# Walking through a nanobody interface with prefoldin subunit 6

The target is the putative prefoldin subunit 6 of Cryptosporidium, and the binder is a 118-residue nanobody. Every structure and binding outcome here is computed, with nothing measured at the bench.

Target sequence: MDFKSLETLTKEFVDTQKKYEQISERHRLLITQQSENDMVFKELEQLESDAVIFKLVGNVMVKQSLEDSKANVSKRLEYIKSELQSISKVSQDLQKTLIEKSSKIEKIQSKAS

Starting nanobody: QVQLQESGGGLVQAGGSLRLSCAASGTIVSKNTFGWYRQAPGKEREFVATITPGGITEYADSVKGRFTISRDNAKNTVYLQMNSLKPEDTAVYYCAVLLSETLGLWYWGQGTQVTVSS

Structure prediction before any mutation:
């Protein structure tokens, strides 16, 4: 039952730590994207109904209504919010796993001394 | 609110020069990507030039060496210097500011007419 070596548990800890770092980097990127899209949405809200908005699709400018532009930015913000909630949960679970593995490693190390 | 006011258009002989101005309010010229686009009668809108916050410029092949985009941050104004004008440069010229790079969204001004006679 106790066939896991200290070496195996330490490797699992390091692997989990790398996953935590990757998730933390994605979290930071999403926060930046959220801030940028919030600013765009606020800018669109201040525009009058006759504002002319174009969307670059490939190398072509296509006229887009103000309502469609607001909807597109809002949908992007909803996606980012959903991703941030998912990442927060994964980050929390990885932190719990790191604490558990660290405790097991510490107990094994103290018995061997 | 973002507003862009183009000026400086008019009638000019081939080989002549014009300088277009785009006075911006509700947005900061030094912090946003601005561009010039044009539309000739019966044609689709065409890219002319852009300038990024870092001052990097890009030009359509048809205008390279003849047109220069620039800005005056103190006046919050973007310029298009047009030299060696040709009849095919006849169009309405629009100033535009990039609202979202990710979504490719641009706000456009009302435009200024440039007419180049032979």
């Amino acid at each position: 039952m106790d066939f896991k070596s200290l070496e195996t548990l330490t490797k699992e800890f390091v692997d989990t730590q790398k996953k935590y770092e990757q998730i933390s980097e994605r979290h930071r990127l999403l926060i930046t994207q959220q801030s940028e899209n919030d600013m765009v949405f606020k800018e669109l809200e201040q525009l009058e109904s006759d504002a002319v908005i174009f969307k670059l699709v490939g190398n072509v400018m296509v006229k887009q209504s103000l309502e469609d532009s607001k909807a597109n930015v809002s949908k992007r913000l909803e996606y980012i919010k959903s991703e941030l909630q998912s990442i927060s949960k994964v980050s929390q679970d990885l932190q719990k796993t790191l604490i558990e593995k660290s405790s097991k490693i510490e107990k094994i190390q103290s018995k061997a001394s | 609110q973002v507003q862009l006011q183009e000026s400086g258009g008019g009638l000019v002989q081939a080989g002549g020069s014009l300088r277009l101005s785009c006075a911006a309010s509700g947005t900061i010229v030094s912090k946003n990507t601005f561009g010039w686009y044009r539309q000739a009668p019966g044609k689709e809108r065409e890219f002319v030039a852009t300038i990024t916050p870092g001052g990097i410029t890009e030009y359509a092949d048809s205008v390279k060496g003849r047109f220069t985009i620039s800005r005056d941050n103190a006046k919050n104004t973007v310029y298009l210097q047009m030299n060696s004008l040709k009849p095919e440069d006849t169009a309405v010229y629009y100033c535009a500011v990039l609202l979202s790079e990710t979504l490719g969204l641009w706000y456009w001004g009302q435009g200024t007419q440039v007419t180049v006679s032979s």

Residues are numbered sequentially along each chain, without an antibody numbering scheme.

The starting design lies along a target strand, with Gly104 and Trp106 of the CDR3 loop and framework Trp108 forming backbone hydrogen bonds to target Leu56, Phe54 and Val52, respectively. Neighbouring CDR3 side chains reach the target's strands and helices, while framework Tyr37 and Arg45 rest on target Met61 and Phe54. Each design below changes the parent, meaning the best nanobody so far.

## 1. Leu105 to Thr

Leu105 to Thr versus the parent: the predicted binding advantage goes to the parent. This CDR3 leucine lies against target Lys55, and the variant cannot be placed reliably. Threonine, shorter and more polar, may cover the lysine's hydrocarbon stem less well.

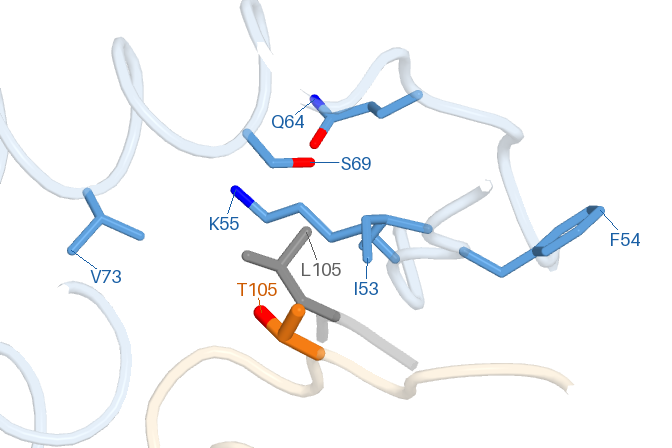
Leu105 to Thr near target Lys55, with the old side chain gray, the new one orange and target residues blue. In every panel, a dashed line is a polar contact in that particular model; the text follows the consensus of the predictions, so the two can differ.

## 2. Ser100 to Ala, Leu105 to Phe

With Ser100 to Ala and Leu105 to Phe, the predicted complex is likely looser. In the parent, these CDR3 residues meet target Val40 and Lys55. The variant's position is uncertain, and either the missing hydroxyl or the bulky ring could be responsible.

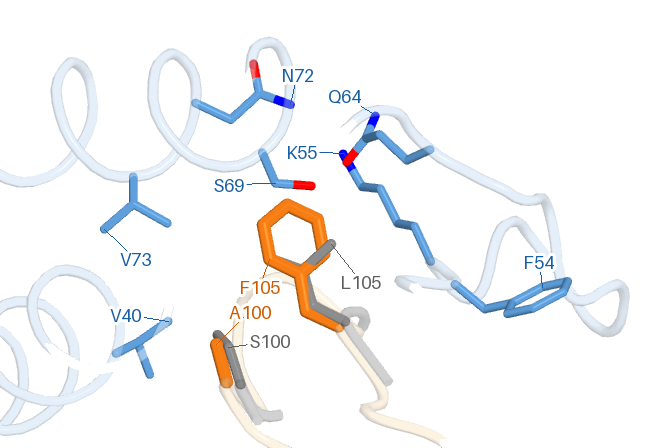
Ser100 to Ala and Leu105 to Phe near target Val40 and Lys55.

## 3. Trp106 to Phe

Predicted affinity for the Trp106 to Phe variant goes down. Besides its backbone bond to target Phe54, the tryptophan presses against target Met61. Phenylalanine yields no dependable binding mode despite offering the same backbone, suggesting that the larger ring matters.

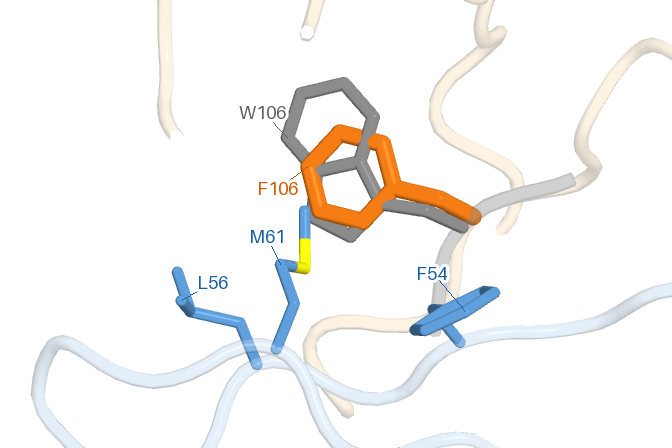
Trp106 to Phe beside target Phe54, Leu56 and Met61.

## 4. Leu105 to Asn, Trp106 to Met

On a quick computed look, Leu105 to Asn with Trp106 to Met seems to hurt binding. The side chains covering target Lys55 and Met61 change together, one turning polar and the other losing its ring. No clear arrangement emerges, and their effects cannot be separated here.

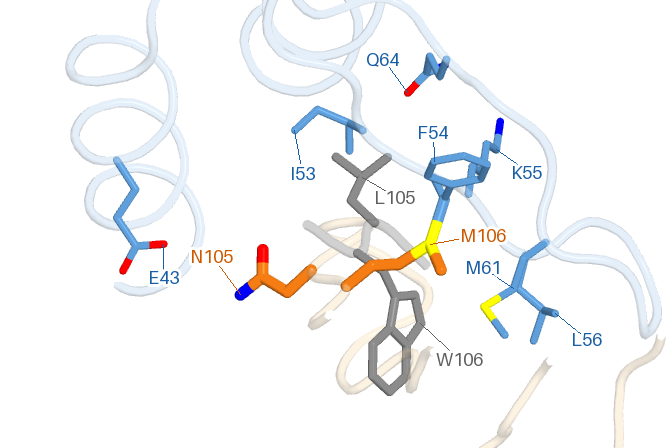
Leu105 to Asn and Trp106 to Met near target Lys55 and Met61.

## 5. Tyr107 to Ala

The Tyr107 to Ala variant is a weaker predicted binder than the parent. This CDR3 tyrosine covers target Leu47 and Ile53. The variant has no settled placement, plausibly because a methyl group cannot reach across that hydrophobic patch.

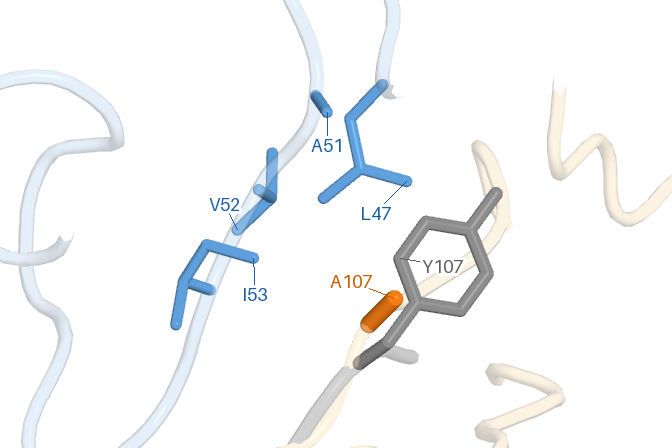
Tyr107 to Ala facing target Leu47 and Ile53.

## 6. Leu105 to Asn

Leu105 to Asn alone, against the parent: the prediction favors the parent. Asparagine is near leucine in size, yet the fit becomes uncertain. As with threonine, a polar group may be a poor substitute for nonpolar contact with target Lys55.

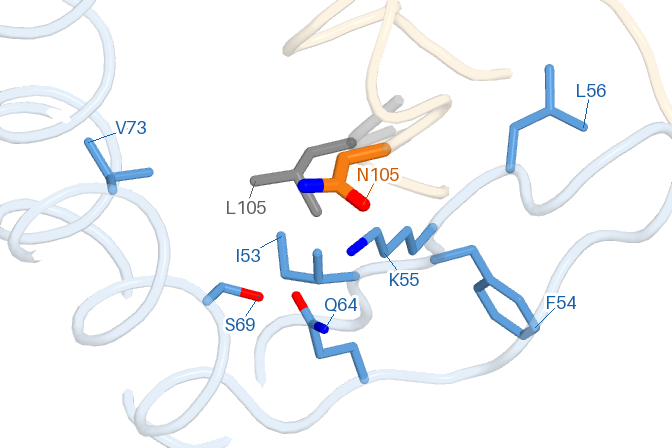
Leu105 to Asn near target Lys55, overlaid on the earlier design's pose.

## 7. Ser100 to Leu, Trp106 to Met

The modelled complex bearing Ser100 to Leu and Trp106 to Met is likely looser than the parent's. Leucine might crowd target Val40 where serine fits, and methionine offers target Met61 no broad ring. Without a trustworthy structure, both explanations remain open.

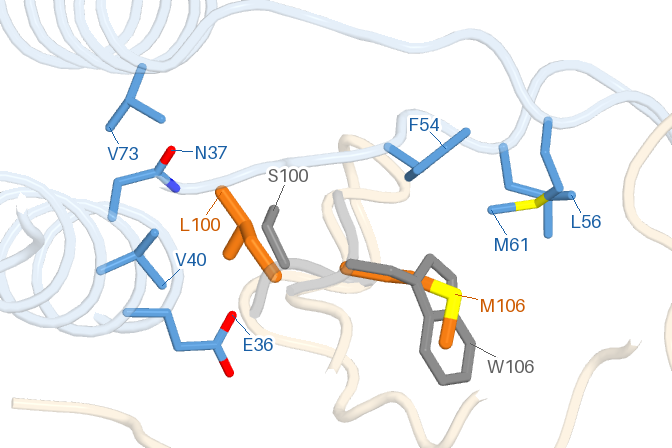
Ser100 to Leu and Trp106 to Met near target Val40 and Met61.

## 8. Lys31 to Arg, Leu103 to Asn

Predicted affinity goes up with Lys31 to Arg and Leu103 to Asn, and this design becomes the parent. In CDR3, Leu103 rests on target Val73, whereas asparagine hydrogen-bonds to target Asn37 and Arg76. Binder Leu105 also gains contact with target Ile53. Neither residue at CDR1 position 31 engages the target consistently, so the polar bonds are a tempting explanation, though neither replacement is isolated.

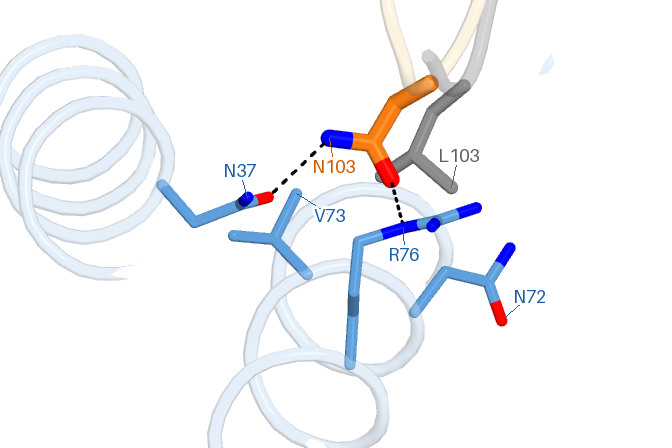
Leu103 to Asn among target Asn37, Val73 and Arg76.

## 9. Gly104 to Ser, Tyr107 to Glu

At first pass, Gly104 to Ser with Tyr107 to Glu seems to hurt predicted binding badly. No convincing complex results. Serine may constrain the backbone that bonds to target Leu56, while glutamate brings charge to where tyrosine now covers target Leu47, Ala51 and Ile53.

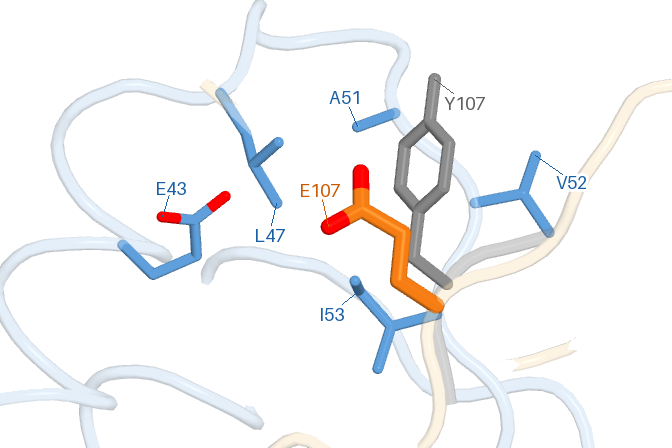
Tyr107 to Glu near target Leu47, Ala51 and Ile53.

## 10. Trp106 to Met, Tyr107 to His

The variant with Trp106 to Met and Tyr107 to His is a much weaker predicted binder. Its placement is unresolved. Both large rings shrink or disappear, which probably reduces coverage of target Met61 on one face of the strand pairing and Leu47 and Ile53 on the other.

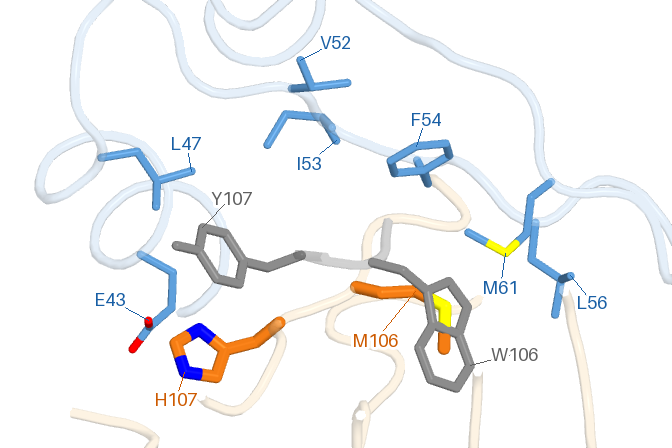
Trp106 to Met and Tyr107 to His near target Met61, Leu47 and Ile53.

## 11. Asn103 to Ile

Asn103 to Ile versus the parent: a large predicted advantage to the parent. Isoleucine's side chain cannot hydrogen-bond to target Asn37 or Arg76, and the variant finds no reliable fit. This supports a role for the amide, although isoleucine's branching near the backbone may also be awkward.

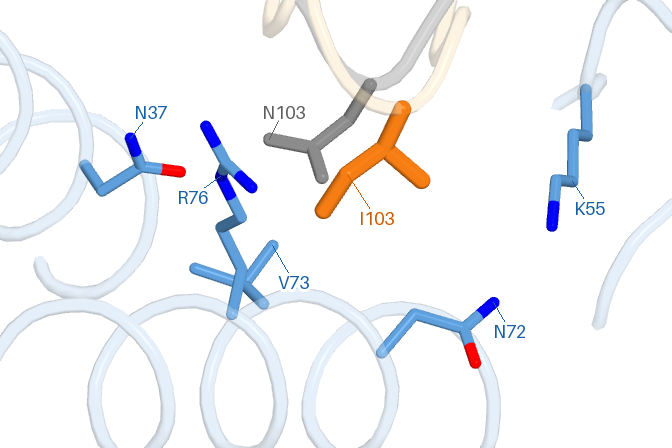
Asn103 to Ile near target Asn37 and Arg76.

## 12. Gly26 to Glu, Gly104 to Asn

With Gly26 to Glu and Gly104 to Asn, the computed complex is likely looser. Gly26, in CDR1, only grazes target Glu43, so glutamate could introduce repulsion. Asparagine could disturb the backbone bond to target Leu56. The model is too uncertain to distinguish these possibilities.

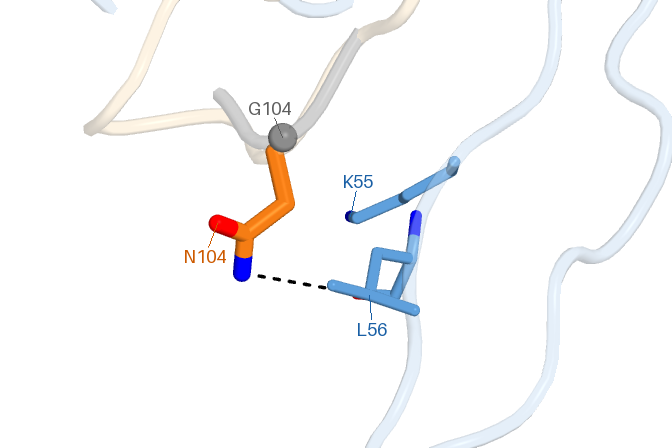
Gly104 to Asn beside target Lys55 and Leu56.

## 13. Tyr107 to Ile

Predicted affinity for the Tyr107 to Ile variant falls. Isoleucine is hydrophobic, like target Leu47, Ala51 and Ile53, yet gives no well-defined complex. Together with alanine, this suggests that the patch needs the reach and flat surface of a large ring.

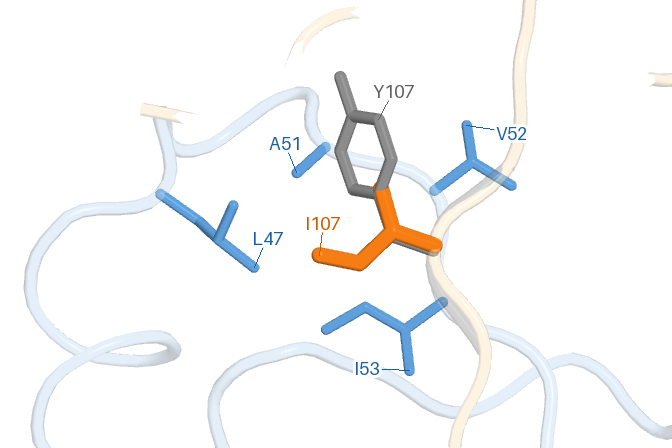
Tyr107 to Ile facing target Leu47, Ala51 and Ile53.

## 14. Ser100 to Leu, Tyr107 to Gln

A quick reading of Ser100 to Leu with Tyr107 to Gln: the pair seems to hurt modelled binding severely. Bulk is added beside target Val40, while a polar chain replaces the ring over target Leu47 and Ile53. Either could account for the doubtful placement.

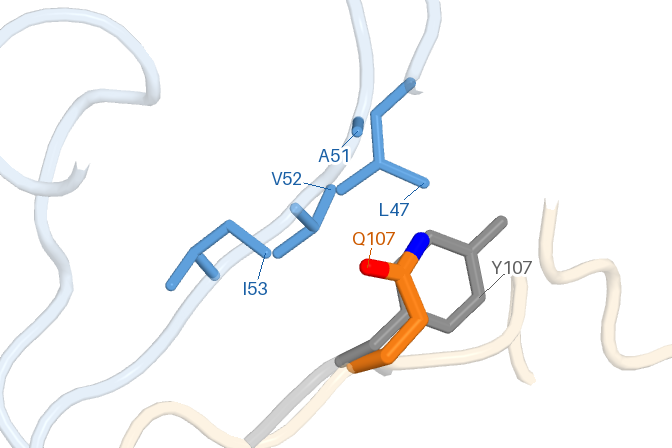
Tyr107 to Gln near target Leu47 and Ile53, overlaid on the earlier design's pose.

## 15. Asn32 to His, Tyr107 to Trp

The variant with Asn32 to His and Tyr107 to Trp is a stronger predicted binder and becomes the parent. In CDR1, histidine hydrogen-bonds to target Glu43, where asparagine had no lasting contact. Tryptophan keeps target Leu47 and Ile53 covered, though not Ala51. Either replacement may contribute.

Elsewhere, binder Gln1 meets target Glu48, while binder Tyr37, Arg45 and Leu105 lose contact with target Met61, Phe54 and Ile53, respectively.

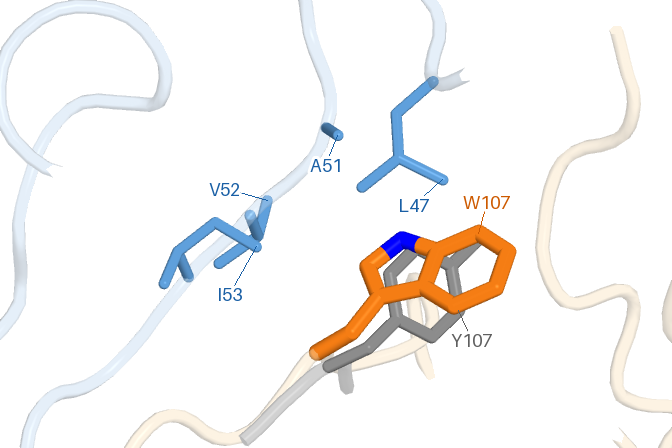
Tyr107 to Trp beside target Leu47 and Ile53.

## 16. Leu99 to Tyr, Asn103 to Glu

Leu99 to Tyr with Asn103 to Glu, versus the parent: predictions strongly favor the parent. Leu99, in CDR3, brushes target Val40, Glu43, Leu44, Leu47 and Ile53, where tyrosine may not fit. Glutamate could attract target Arg76, but is longer than asparagine and lacks its hydrogen-bond donor. No credible structure is available to check either idea.

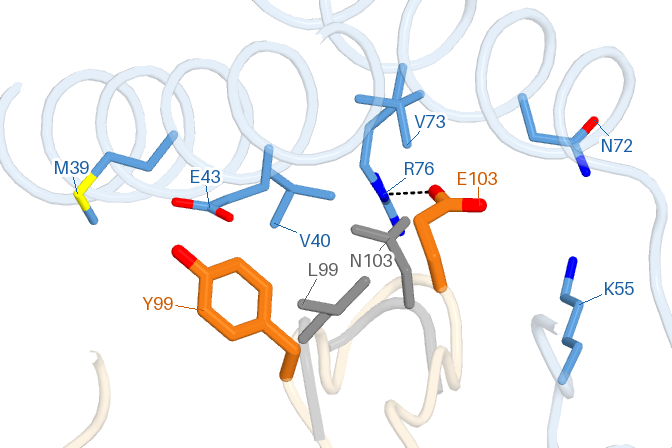
Leu99 to Tyr and Asn103 to Glu near target Val40, Glu43 and Arg76.

## 17. Phe34 to Val

The predicted complex bearing Phe34 to Val is likely tighter, making this the new parent. Neither side chain at this CDR1 position holds a target contact, although binder Val2 gains a backbone hydrogen bond to target Glu48. Direct contacts do not explain the gain; altered packing within the nanobody is one possibility.

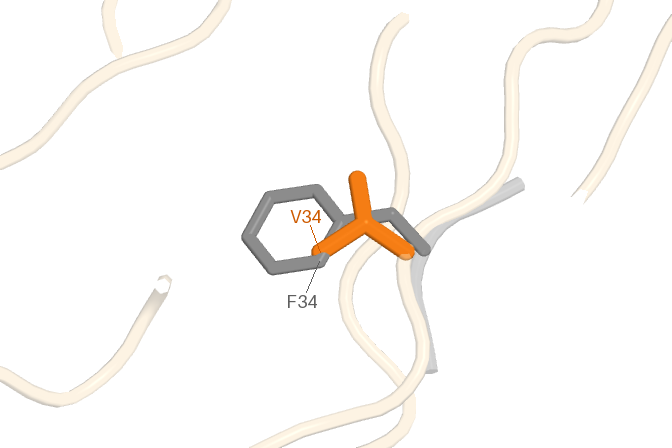
Phe34 to Val, with no target residue close enough to draw.

## 18. Arg31 to Ile, Trp107 to Tyr

Predicted affinity drops with Arg31 to Ile and Trp107 to Tyr. In the current parent, Arg31 forms a salt bridge with target Glu43; isoleucine merely skims that residue and target Met39. Binder Ile28 also leaves Glu43. Tyrosine covers target Leu47, Ala51 and Ile53, and binder Val2 and Asn103 gain packing against target Leu47 and Arg76. The lost charge pair is a plausible cause, but the ring changes too.

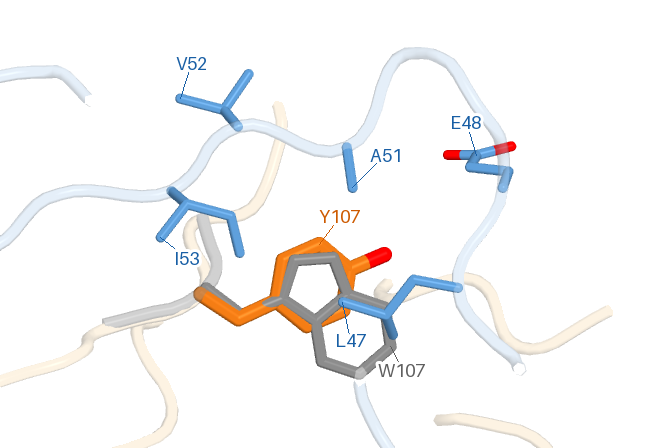
Trp107 to Tyr near target Leu47, Ala51 and Ile53.

## 19. Ile28 to Leu, Leu99 to Asp

On a quick computed pass, Ile28 to Leu with Leu99 to Asp seems to damage binding greatly. The variant cannot be positioned with confidence. Leucine reshapes a CDR1 contact with target Glu43, while aspartate puts negative charge near that same glutamate and the hydrophobic target Leu44, Leu47 and Ile53. The charge looks more suspect, but is not tested alone.

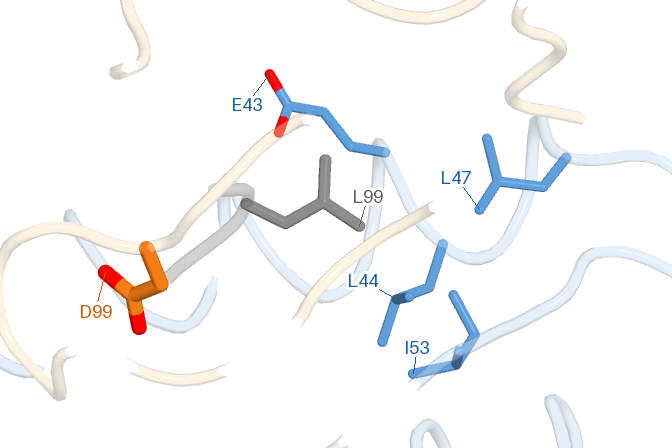
Leu99 to Asp near target Glu43, Leu44, Leu47 and Ile53, overlaid on the earlier design's pose.

## What the target asks of a binder

The best is design 17, carrying Lys31 to Arg, Asn32 to His, Phe34 to Val, Leu103 to Asn and Tyr107 to Trp. Its predicted binding is far better than the start's, with moderate confidence in the interface.

Final nanobody: QVQLQESGGGLVQAGGSLRLSCAASGTIVSRHTVGWYRQAPGKEREFVATITPGGITEYADSVKGRFTISRDNAKNTVYLQMNSLKPEDTAVYYCAVLLSETNGLWWWGQGTQVTVSS

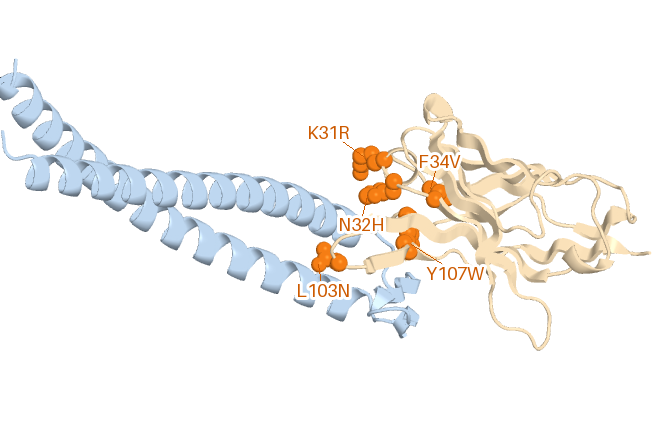
The whole final complex, target pale blue and binder pale orange, with side chains that differ from the start as orange spheres.

The predictions favor backbone pairing of binder Gly104, Trp106 and Trp108 with the target strand, supported by Leu105 against target Lys55, Trp106 against target Met61 and a large aromatic at 107 over target Leu47 and Ile53.

Around this core, they favor polar partners: Asn103 for target Asn37, and Arg31 and His32 for target Glu43, though all three arrive in paired replacements. The binder's first residues also engage target Gln46 and Glu48, and Val34 appears to help indirectly.

They disfavor threonine or asparagine at binder position 105, a smaller ring at 106, alanine or isoleucine at 107, and isoleucine at 103. Replacing Leu99, Ser100 or Gly104 also accompanies weaker predicted binding, but only in pairs, so keeping them is a precaution.